# Antibody Fv variants against a BclA C-terminal domain-containing protein

The starting design was an antibody Fv, with a heavy chain (HC) and a light chain (LC), set against strands and loops of a BclA C-terminal domain-containing protein from the Bacillus cereus group. All structures and binding outcomes here were computed, and none came from an assay.

Target sequence: MNPATVQVADGNAVPLTFNSVINGTAISHTPGSTNITLAPNQTYYAFYEASSNLGFADQGTAILQLELNGSLLNGSQSEVNLSQTATNFPPDFTRLSLSSGAVFNTGAGTNTLTLVNASGHAIDVEGANINIIKLQ

Starting design: VH: EVQLVESGGGLVQPGGSLRLSCAASGFTFSSYWMSWVRQAPGKGLEWVSLIHRNSDRIYYADSVKGRFTISRDNSKNTLYLQMNSLRAEDTAVYYCAREEKGESNIGLDVWGQGTLVTVSS VL: DIQMTQSPSSLSASVGDRVTITCQASQDIGDFLNWYQQKPGKAPKLLIYDATTLQTGVPSRFSGSGSGTDFTFTISSLQPEDIATYYCQQDAFVPYTFGQGTKVEIK

Predicted starting complex, target first:
């Protein structure tokens, strides 16, 4: 098993085991956790990239999205799909890249950003990374 | 205390309708996915339906698709199952159950006590 | 839909015995396999999730193993209070599916 891959159930957040650089106090994250804490009443740009299998089924779709406090950030969803006559699953050689981003405002109180599997089924995610820039 | 309480079961004739309710307390209901799971007398467990925290995705077992409608009201901490066109094979104890989403996939960790639905002539 | 096949459908064992129940998925489900205990007249209770992880408050005599398609549930030393029906359940894909159950009794 590649130690950089993680199995993520539908609706669960992707652990961020490989972080980009985080500067300042407006953004905090414990490496290996799923949650990114953002300062209230700010504007951020976030974008992510990861690779994934298409689930454990013979055909599939993988969907990732950013959520702020459990709600979808509009425009942050990415989707890949491979439709084929299945003989083996998951495919030994096929991983597809997903990336997207959003500009968004945080509200008062707690602001938690997550990268979430929205595929409708479990997937295997590799190399997930997220970059966040506070916009003033 | 975390608690789920079903109500609304009863005796109904084939072709009839019932609406089940599941009242939640002791936790942040709007953060959980909710399922209905049923068990016919003397039989195993059968998952019936799932609704996401914001009602943005809803799924049904094929056996109930088109006849049952799951819904939730997060302001009232209540899950619902509208059952239409009931058949004898829908006779079961109906449970509501919660599922936490976040870091871990814990499964259905809290269940209600169940409410019996009997469909017979 | 993913079919979950449990073996055996029932068993009898003595207090202190090691009990093993198997569950087979009709396709690869990764580690997304849960085990539930249901006592007569009660709702199911989650014991194990993600194939191997004990739910909080579950005694350590219960354990789970396996990945992919073949899973095992073990009670290391059967106790009188363990009389129940045990179900496996996959949550890798919708519809969630349960095994048919294994009824465990004391001899």
């Amino acid at each position: 098993m590649n130690p950089a891959t993680v199995q993520v159930a539908d609706g669960n957040a992707v652990p961020l085991t490989f972080n980009s650089v985080i500067n300042g106090t407006a953004i905090s994250h414990t490496p290996g956790s799923t949650n990114i804490t953002l300062a209230p009443n700010q504007t951020y740009y976030a974008f992510y990239e990861a690779s994934s299998n298409l689930g454990f089924a013979d055909q599939g779709t993988a969907i990732l999205q950013l959520e702020l406090n459990g709600s979808l950030l509009n425009g942050s969803q990415s989707e890949v799909n491979l439709s084929q006559t299945a003989t083996n699953f998951p495919p030994d050689f096929t991983r597809l890249s997903l990336s997207s981003g959003a500009v968004f405002n945080t509200g008062a109180g707690t602001n938690t950003l997550t990268l979430v599997n929205a595929s409708g089924h479990a997937i295997d995610v590799e190399g997930a990374n997220i970059n966040i820039i506070k916009l003033q | 205390e975390v608690q789920l309480v079903e109500s609304g079961g009863g005796l109904v004739q084939p072709g009839g309708s019932l609406r089940l309710s599941c009242a939640a307390s002791g936790f942040t209901f709007s953060s959980y996915w909710m399922s209905w799971v049923r068990q016919a007398p003397g039989k195993g467990l059968e998952w019936v339906s799932l609704i996401h925290r914001n009602s943005d995705r809803i799924y049904y077992a094929d056996s109930v698709k088109g006849r049952f409608t799951i819904s939730r009201d997060n302001s009232k901490n209540t899950l619902y199952l509208q059952m239409n066109s009931l058949r004898a094979e829908d006779t079961a104890v109906y449970y509501c159950a919660r599922e936490e989403k976040g870091e871990s996939n814990i499964g259905l960790d809290v269940w209600g006590q169940g409410t019996l639905v009997t469909v017979s002539s | 839909d993913i079919q979950m096949t449990q073996s055996p459908s029932s068993l009898s064992a003595s207090v202190g015995d090691r009990v093993t129940i198997t569950c087979q998925a009709s396709q690869d489900i990764g580690d997304f396999l849960n085990w539930y205990q249901q006592k007569p007249g009660k709702a199911p209770k989650l014991l194990i999730y993600d194939a191997t992880t004990l739910q909080t408050g579950v005694p350590s005599r219960f354990s789970g193993s396996g990945s992919g398609t073949d899973f095992t549930f073990t009670i290391s030393s059967l106790q009188p209070e363990d009389i129940a029906t045990y179900y496996c359940q996959q949550d890798a894909f919708v519809p969630y599916t349960f095994g048919q159950g294994t009824k465990v009794e004391i001899k």

Numbering is sequential along each chain, and residues without an HC or LC label belong to the target.

In CDR-H3, HC K101 hydrogen-bonded to the D10 backbone, HC G102 to N12 and A13, and HC S104 to N12, while HC E103 rested on T34 and HC N105 on A9. HC W33 covered D10 and G11, and HC R57 bonded to the A118 backbone.

LC F32 lay across Q7, V8, A9, F56 and A122. LC D28 and LC F93 also met F56, the latter reaching H121 too. The backbones of LC D31 and LC A92 bonded to Q7 and A122, respectively.

Each variant was made from, and compared with, the best design so far, called the working design.

## LC I29→K

Evaluating LC I29→K suggested essentially unchanged predicted binding, and it was not kept. Both isoleucine and lysine only grazed F56 from CDR-L1, so the added charge apparently had little to act on.

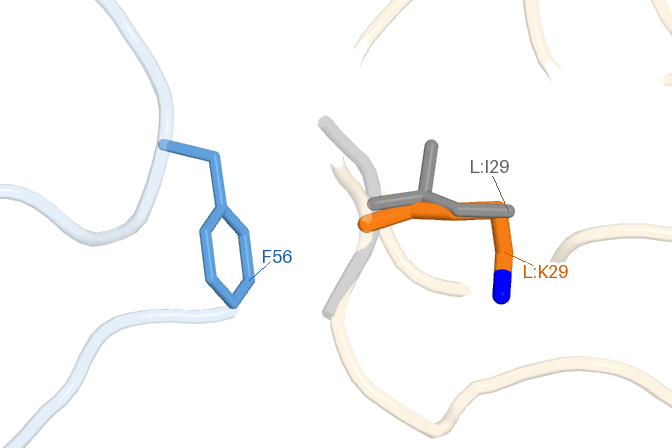
LC I29→K beside target F56, with the old side chain gray, the new one orange and the target blue. The close-ups each come from a single predicted structure, whose polar contacts are dashed; the description keeps to bonds found in a majority of the models.

## HC G102→R

With HC G102→R included, the binder was predicted to fall far short of the working design. Glycine had held its backbone against N12 and A13, whereas the variant had no reliable placement. So close an approach to a target strand probably leaves little room for a side chain.

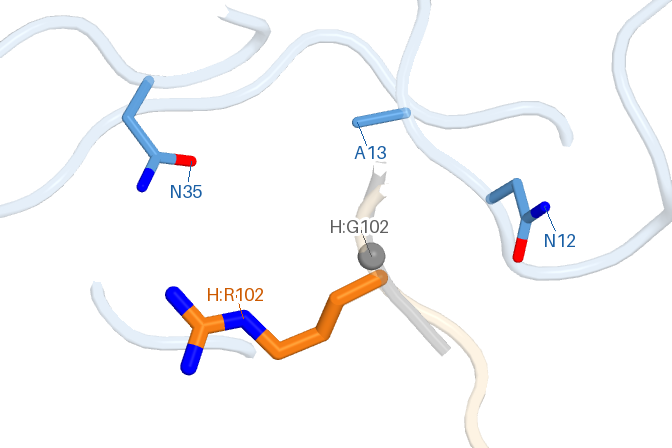
HC G102→R with target N12, A13 and N35.

## HC W33→N

With HC W33→N in place, the binder plausibly bound far worse, going by the prediction. The CDR-H1 tryptophan had spread its rings over D10 and G11, and without it no dependable pose emerged. Glycine leaves the target backbone exposed to a flat partner, which small, polar asparagine probably could not replace.

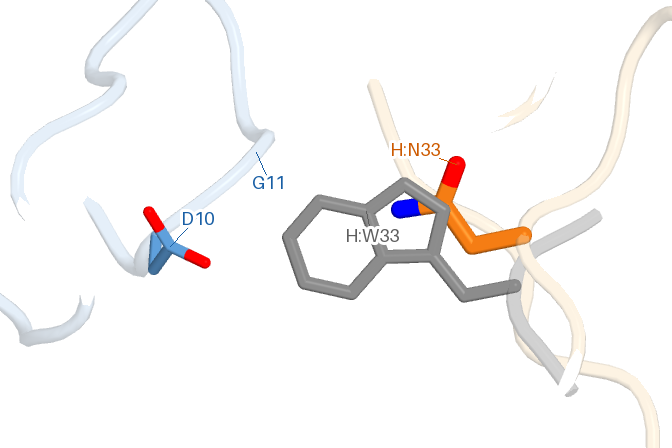
HC W33→N with target D10 and G11.

## HC R57→V + HC N105→M + LC F93→Y

Modelling HC R57→V + HC N105→M + LC F93→Y suggested far poorer binding. The original residues had engaged A118, A9 and the F56/H121 pair, respectively, but the variant's position was uncertain. Valine cannot make arginine's side-chain hydrogen bond, though this variant alone could not assign blame.

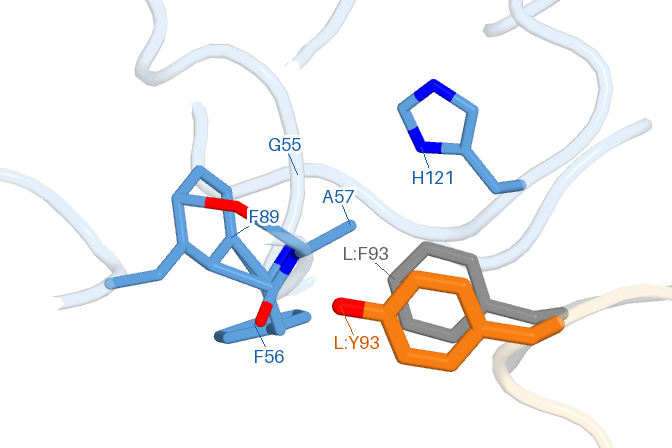
LC F93→Y laid onto the earlier pose, with target G55, F56 and H121.

## LC F93→R

Carrying LC F93→R, the binder was expected to track the working design closely, and the edit was not adopted. Arginine in CDR-L3 kept the contact with H121 but lost F56, suggesting that an aromatic ring was dispensable here.

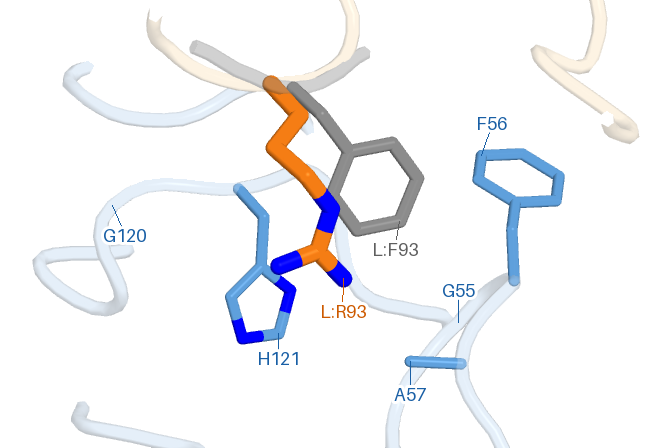
LC F93→R with target G55, F56 and H121.

## HC N105→M

With HC N105→M alone, predicted binding was far weaker. Asparagine had sat against A9, and methionine left the complex without a convincing pose. A longer, nonpolar side chain may not suit that spot. This edit could have been enough to explain the earlier combination's decline.

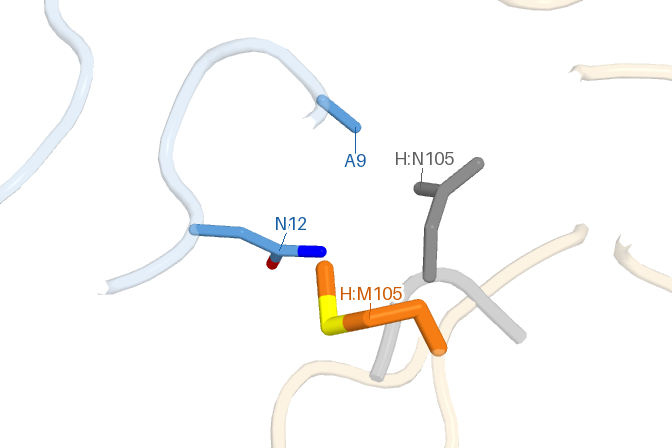
HC N105→M laid onto the earlier pose, with target A9 and N12.

## HC S104→K

Evaluating HC S104→K suggested better predicted binding, and the variant became the working design. Lysine kept serine's hydrogen bond to N12, which ran through the binder backbone and so could survive a new side chain. The contacts did not explain the gain.

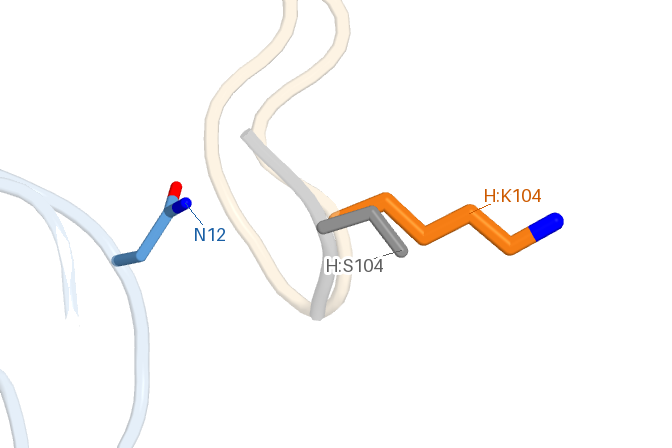
HC S104→K with target N12.

## LC D28→E

With LC D28→E included, the binder was predicted to underperform the working design, so aspartate stayed. In the working design, this CDR-L1 residue lay near the like-charged target D92, while glutamate rested on F56. That seemingly helpful shift did not account for the loss.

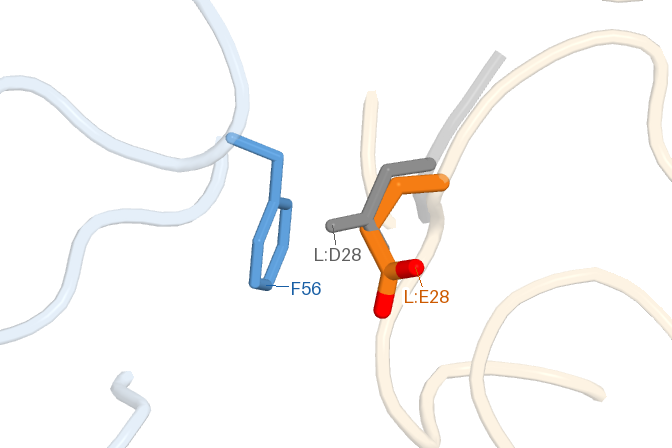
LC D28→E with target F56.

## HC Y59→F

With HC Y59→F in place, the binder was expected to bind worse. The CDR-H2 tyrosine had brushed D10 and G120, whereas phenylalanine made no consistent contact. The hydroxyl may have helped at this polar edge.

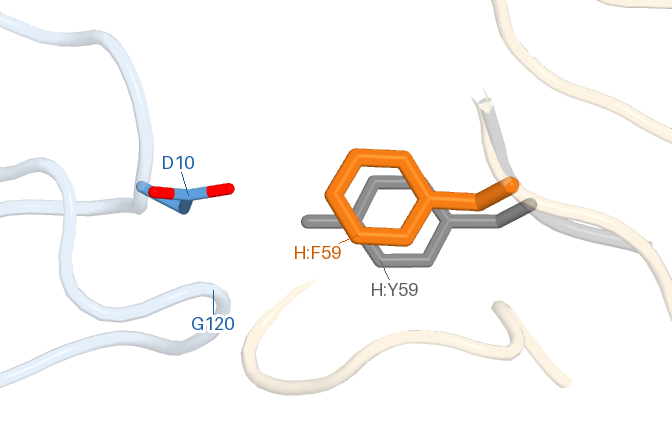
HC Y59→F with target D10 and G120.

## HC E100→D

Modelling HC E100→D suggested far poorer binding, with no trustworthy pose. Glutamate had only skimmed N12, too little to explain the drop. Since the charge was preserved, its extra length may have supported the shape of CDR-H3.

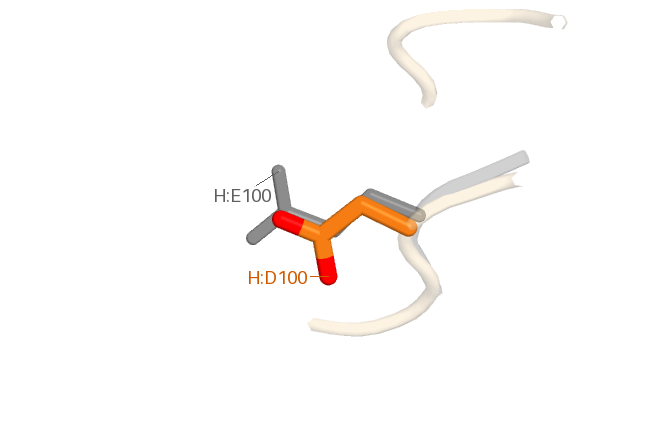
HC E100→D, with no target residue near enough to be drawn.

## HC G102→N + HC E103→G + HC N105→T

Carrying HC G102→N + HC E103→G + HC N105→T, the binder was predicted to trail the working design by a wide margin. The original residues had bonded to N12 and A13 and leaned on T34 and A9, but the variant found no settled placement. The result fitted earlier losses at HC G102 and HC N105 without isolating any edit.

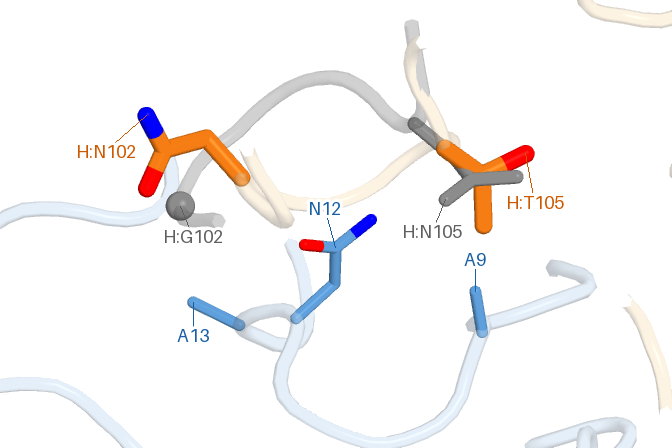
HC G102→N + HC N105→T laid onto the earlier pose, with target A9, N12 and A13.

## HC K101→R + LC G30→D + LC F93→W

With HC K101→R + LC G30→D + LC F93→W in place, expected binding was far worse and the pose was unresolved. HC K101 had bonded to the D10 backbone and lain on G11, LC G30 had grazed Q7, and LC F93 had met F56, Q59 and H121. Every replacement was larger, so crowding was possible, but the effects could not be separated.

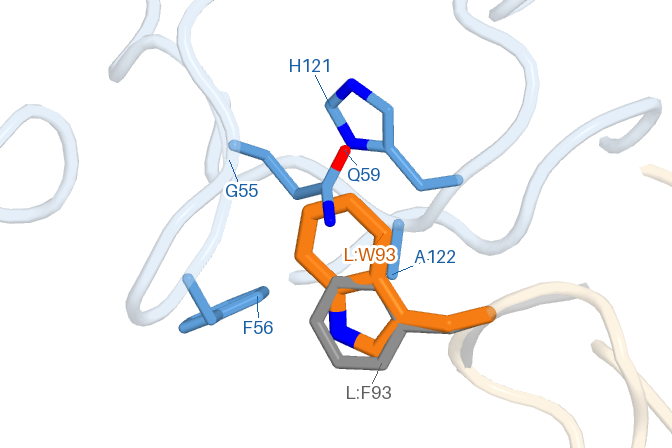
LC F93→W laid onto the earlier pose, with target F56, Q59 and H121.

## HC N105→I

Evaluating HC N105→I suggested far weaker predicted binding, again without a reliable pose. Branched isoleucine fared like flexible methionine, so the site beside A9 probably needed asparagine's shape or polar amide.

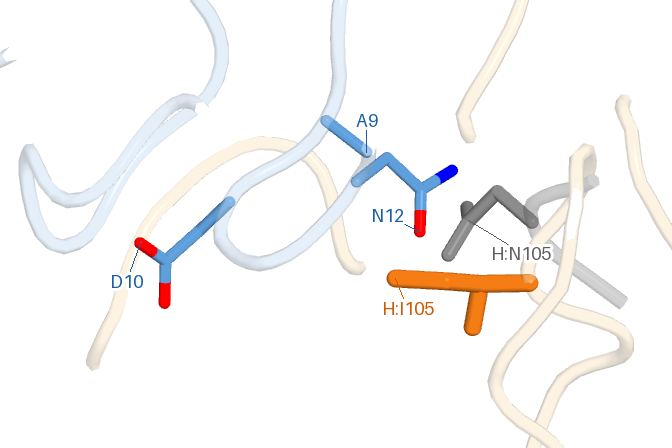
HC N105→I with target A9, D10 and N12.

## HC G102→H

With HC G102→H included, the binder was predicted to fall well below the working design, and it could not be placed with confidence. Every replacement for this glycine had now accompanied a large loss. Its backbone bonds to N12 and A13 may require either the space or the backbone angles that glycine allows.

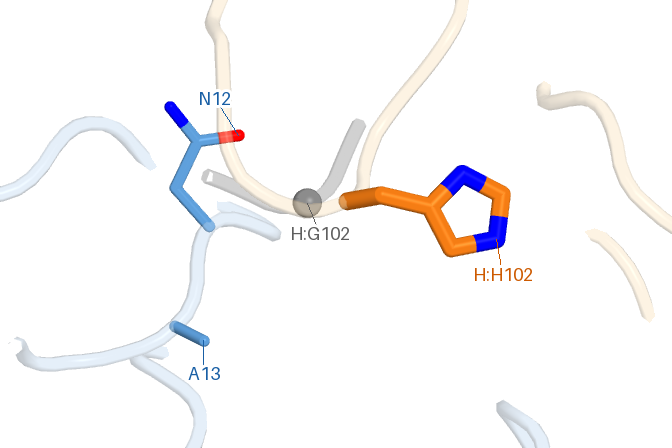
HC G102→H with target N12 and A13.

## HC H52→Y

With HC H52→Y in place, the binder was expected to bind about the same, and histidine stayed. Tyrosine turned a glancing CDR-H2 contact with D10 into a hydrogen bond, and LC F93 gained contact with G55. The new bond may have merely replaced bonds to water.

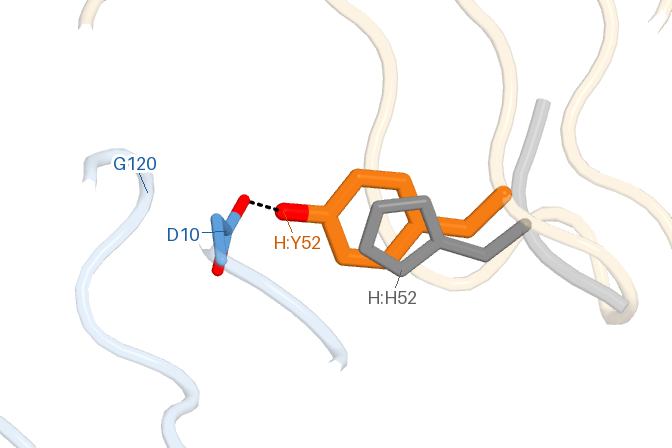
HC H52→Y with target D10 and G120.

## LC I29→K + LC F93→R + LC V94→T

Modelling LC I29→K + LC F93→R + LC V94→T suggested better binding, and all three entered the working design. LC R93 gave up phenylalanine's contacts with F56 and Q59, kept H121 and hydrogen-bonded to the G55 backbone, whose carbonyl would suit arginine. LC K29 grazed F56, where isoleucine had lacked a stable contact, and LC position 94 had none before or after.

The new bond may have helped, but the lysine and arginine edits had each been neutral in the starting design, so the credit belonged to the combination.

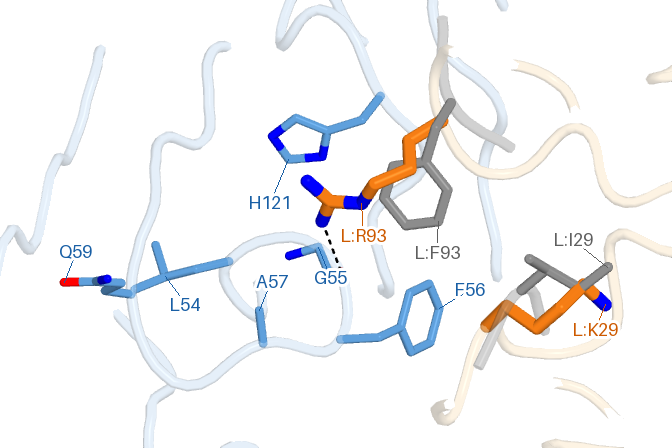
LC F93→R + LC I29→K with target G55, F56, Q59 and H121.

## LC D28→E

Carrying LC D28→E, the binder was predicted to outbind the updated working design, and the edit was kept. Both aspartate and glutamate rested on F56, and HC R57 lost its bond to A118, so the contacts did not explain the gain. The same edit had been unfavorable earlier. Its new neighbors, including the positive LC K29, may have changed its effect.

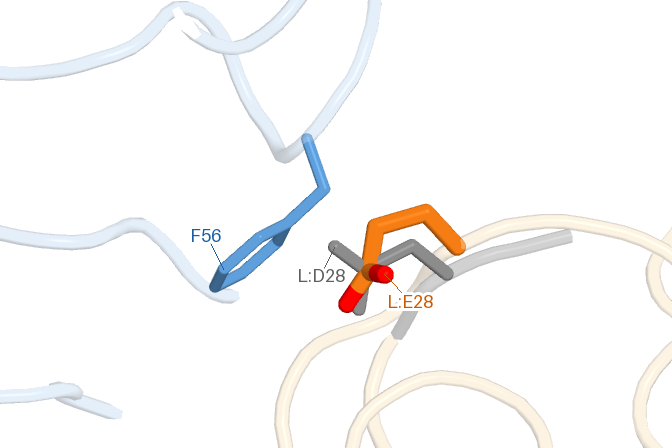
LC D28→E with target F56.

## The resulting design

The best design overall carried HC S104→K + LC D28→E + LC I29→K + LC F93→R + LC V94→T. Its predicted binding was far better than that of the start, with moderate confidence in the modelled interface.

Final design: VH: EVQLVESGGGLVQPGGSLRLSCAASGFTFSSYWMSWVRQAPGKGLEWVSLIHRNSDRIYYADSVKGRFTISRDNSKNTLYLQMNSLRAEDTAVYYCAREEKGEKNIGLDVWGQGTLVTVSS VL: DIQMTQSPSSLSASVGDRVTITCQASQEKGDFLNWYQQKPGKAPKLLIYDATTLQTGVPSRFSGSGSGTDFTFTISSLQPEDIATYYCQQDARTPYTFGQGTKVEIK

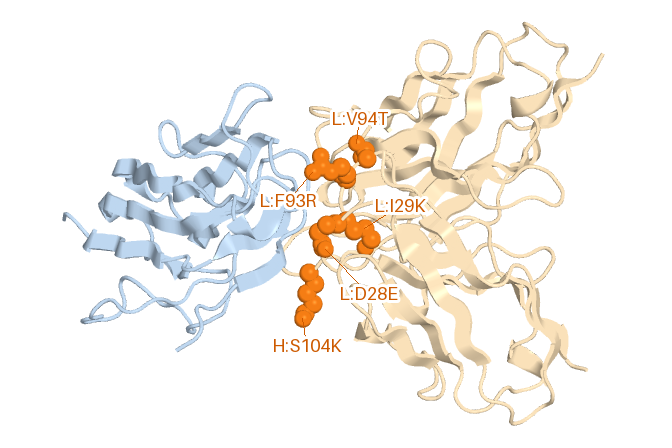
The whole final complex, with the target pale blue, the binder pale orange and side chains that differ from the start as orange spheres.

## What this target wants from a binder

The predictions favored a close fit along target A9 to A13: a broad aromatic at HC W33, glycine at HC G102, asparagine at HC N105 and full-length glutamate at HC E100. They also favored lysine at HC position 104 and the hydroxyl of HC Y59. HC K101 and HC E103 held contacts throughout the retained designs, but were never edited alone.

LC F32 supplied broad aromatic packing, flanked by backbone bonds from LC D31 and LC A92, though none of these was varied. Near target G55, F56 and H121, the predictions favored LC K29, LC R93 and LC T94 together, and LC E28 only in their company.

They argued against adding a side chain at HC G102, putting nonpolar residues at HC N105, and shrinking HC W33 or HC E100. An extra hydrogen bond did not guarantee better predicted binding.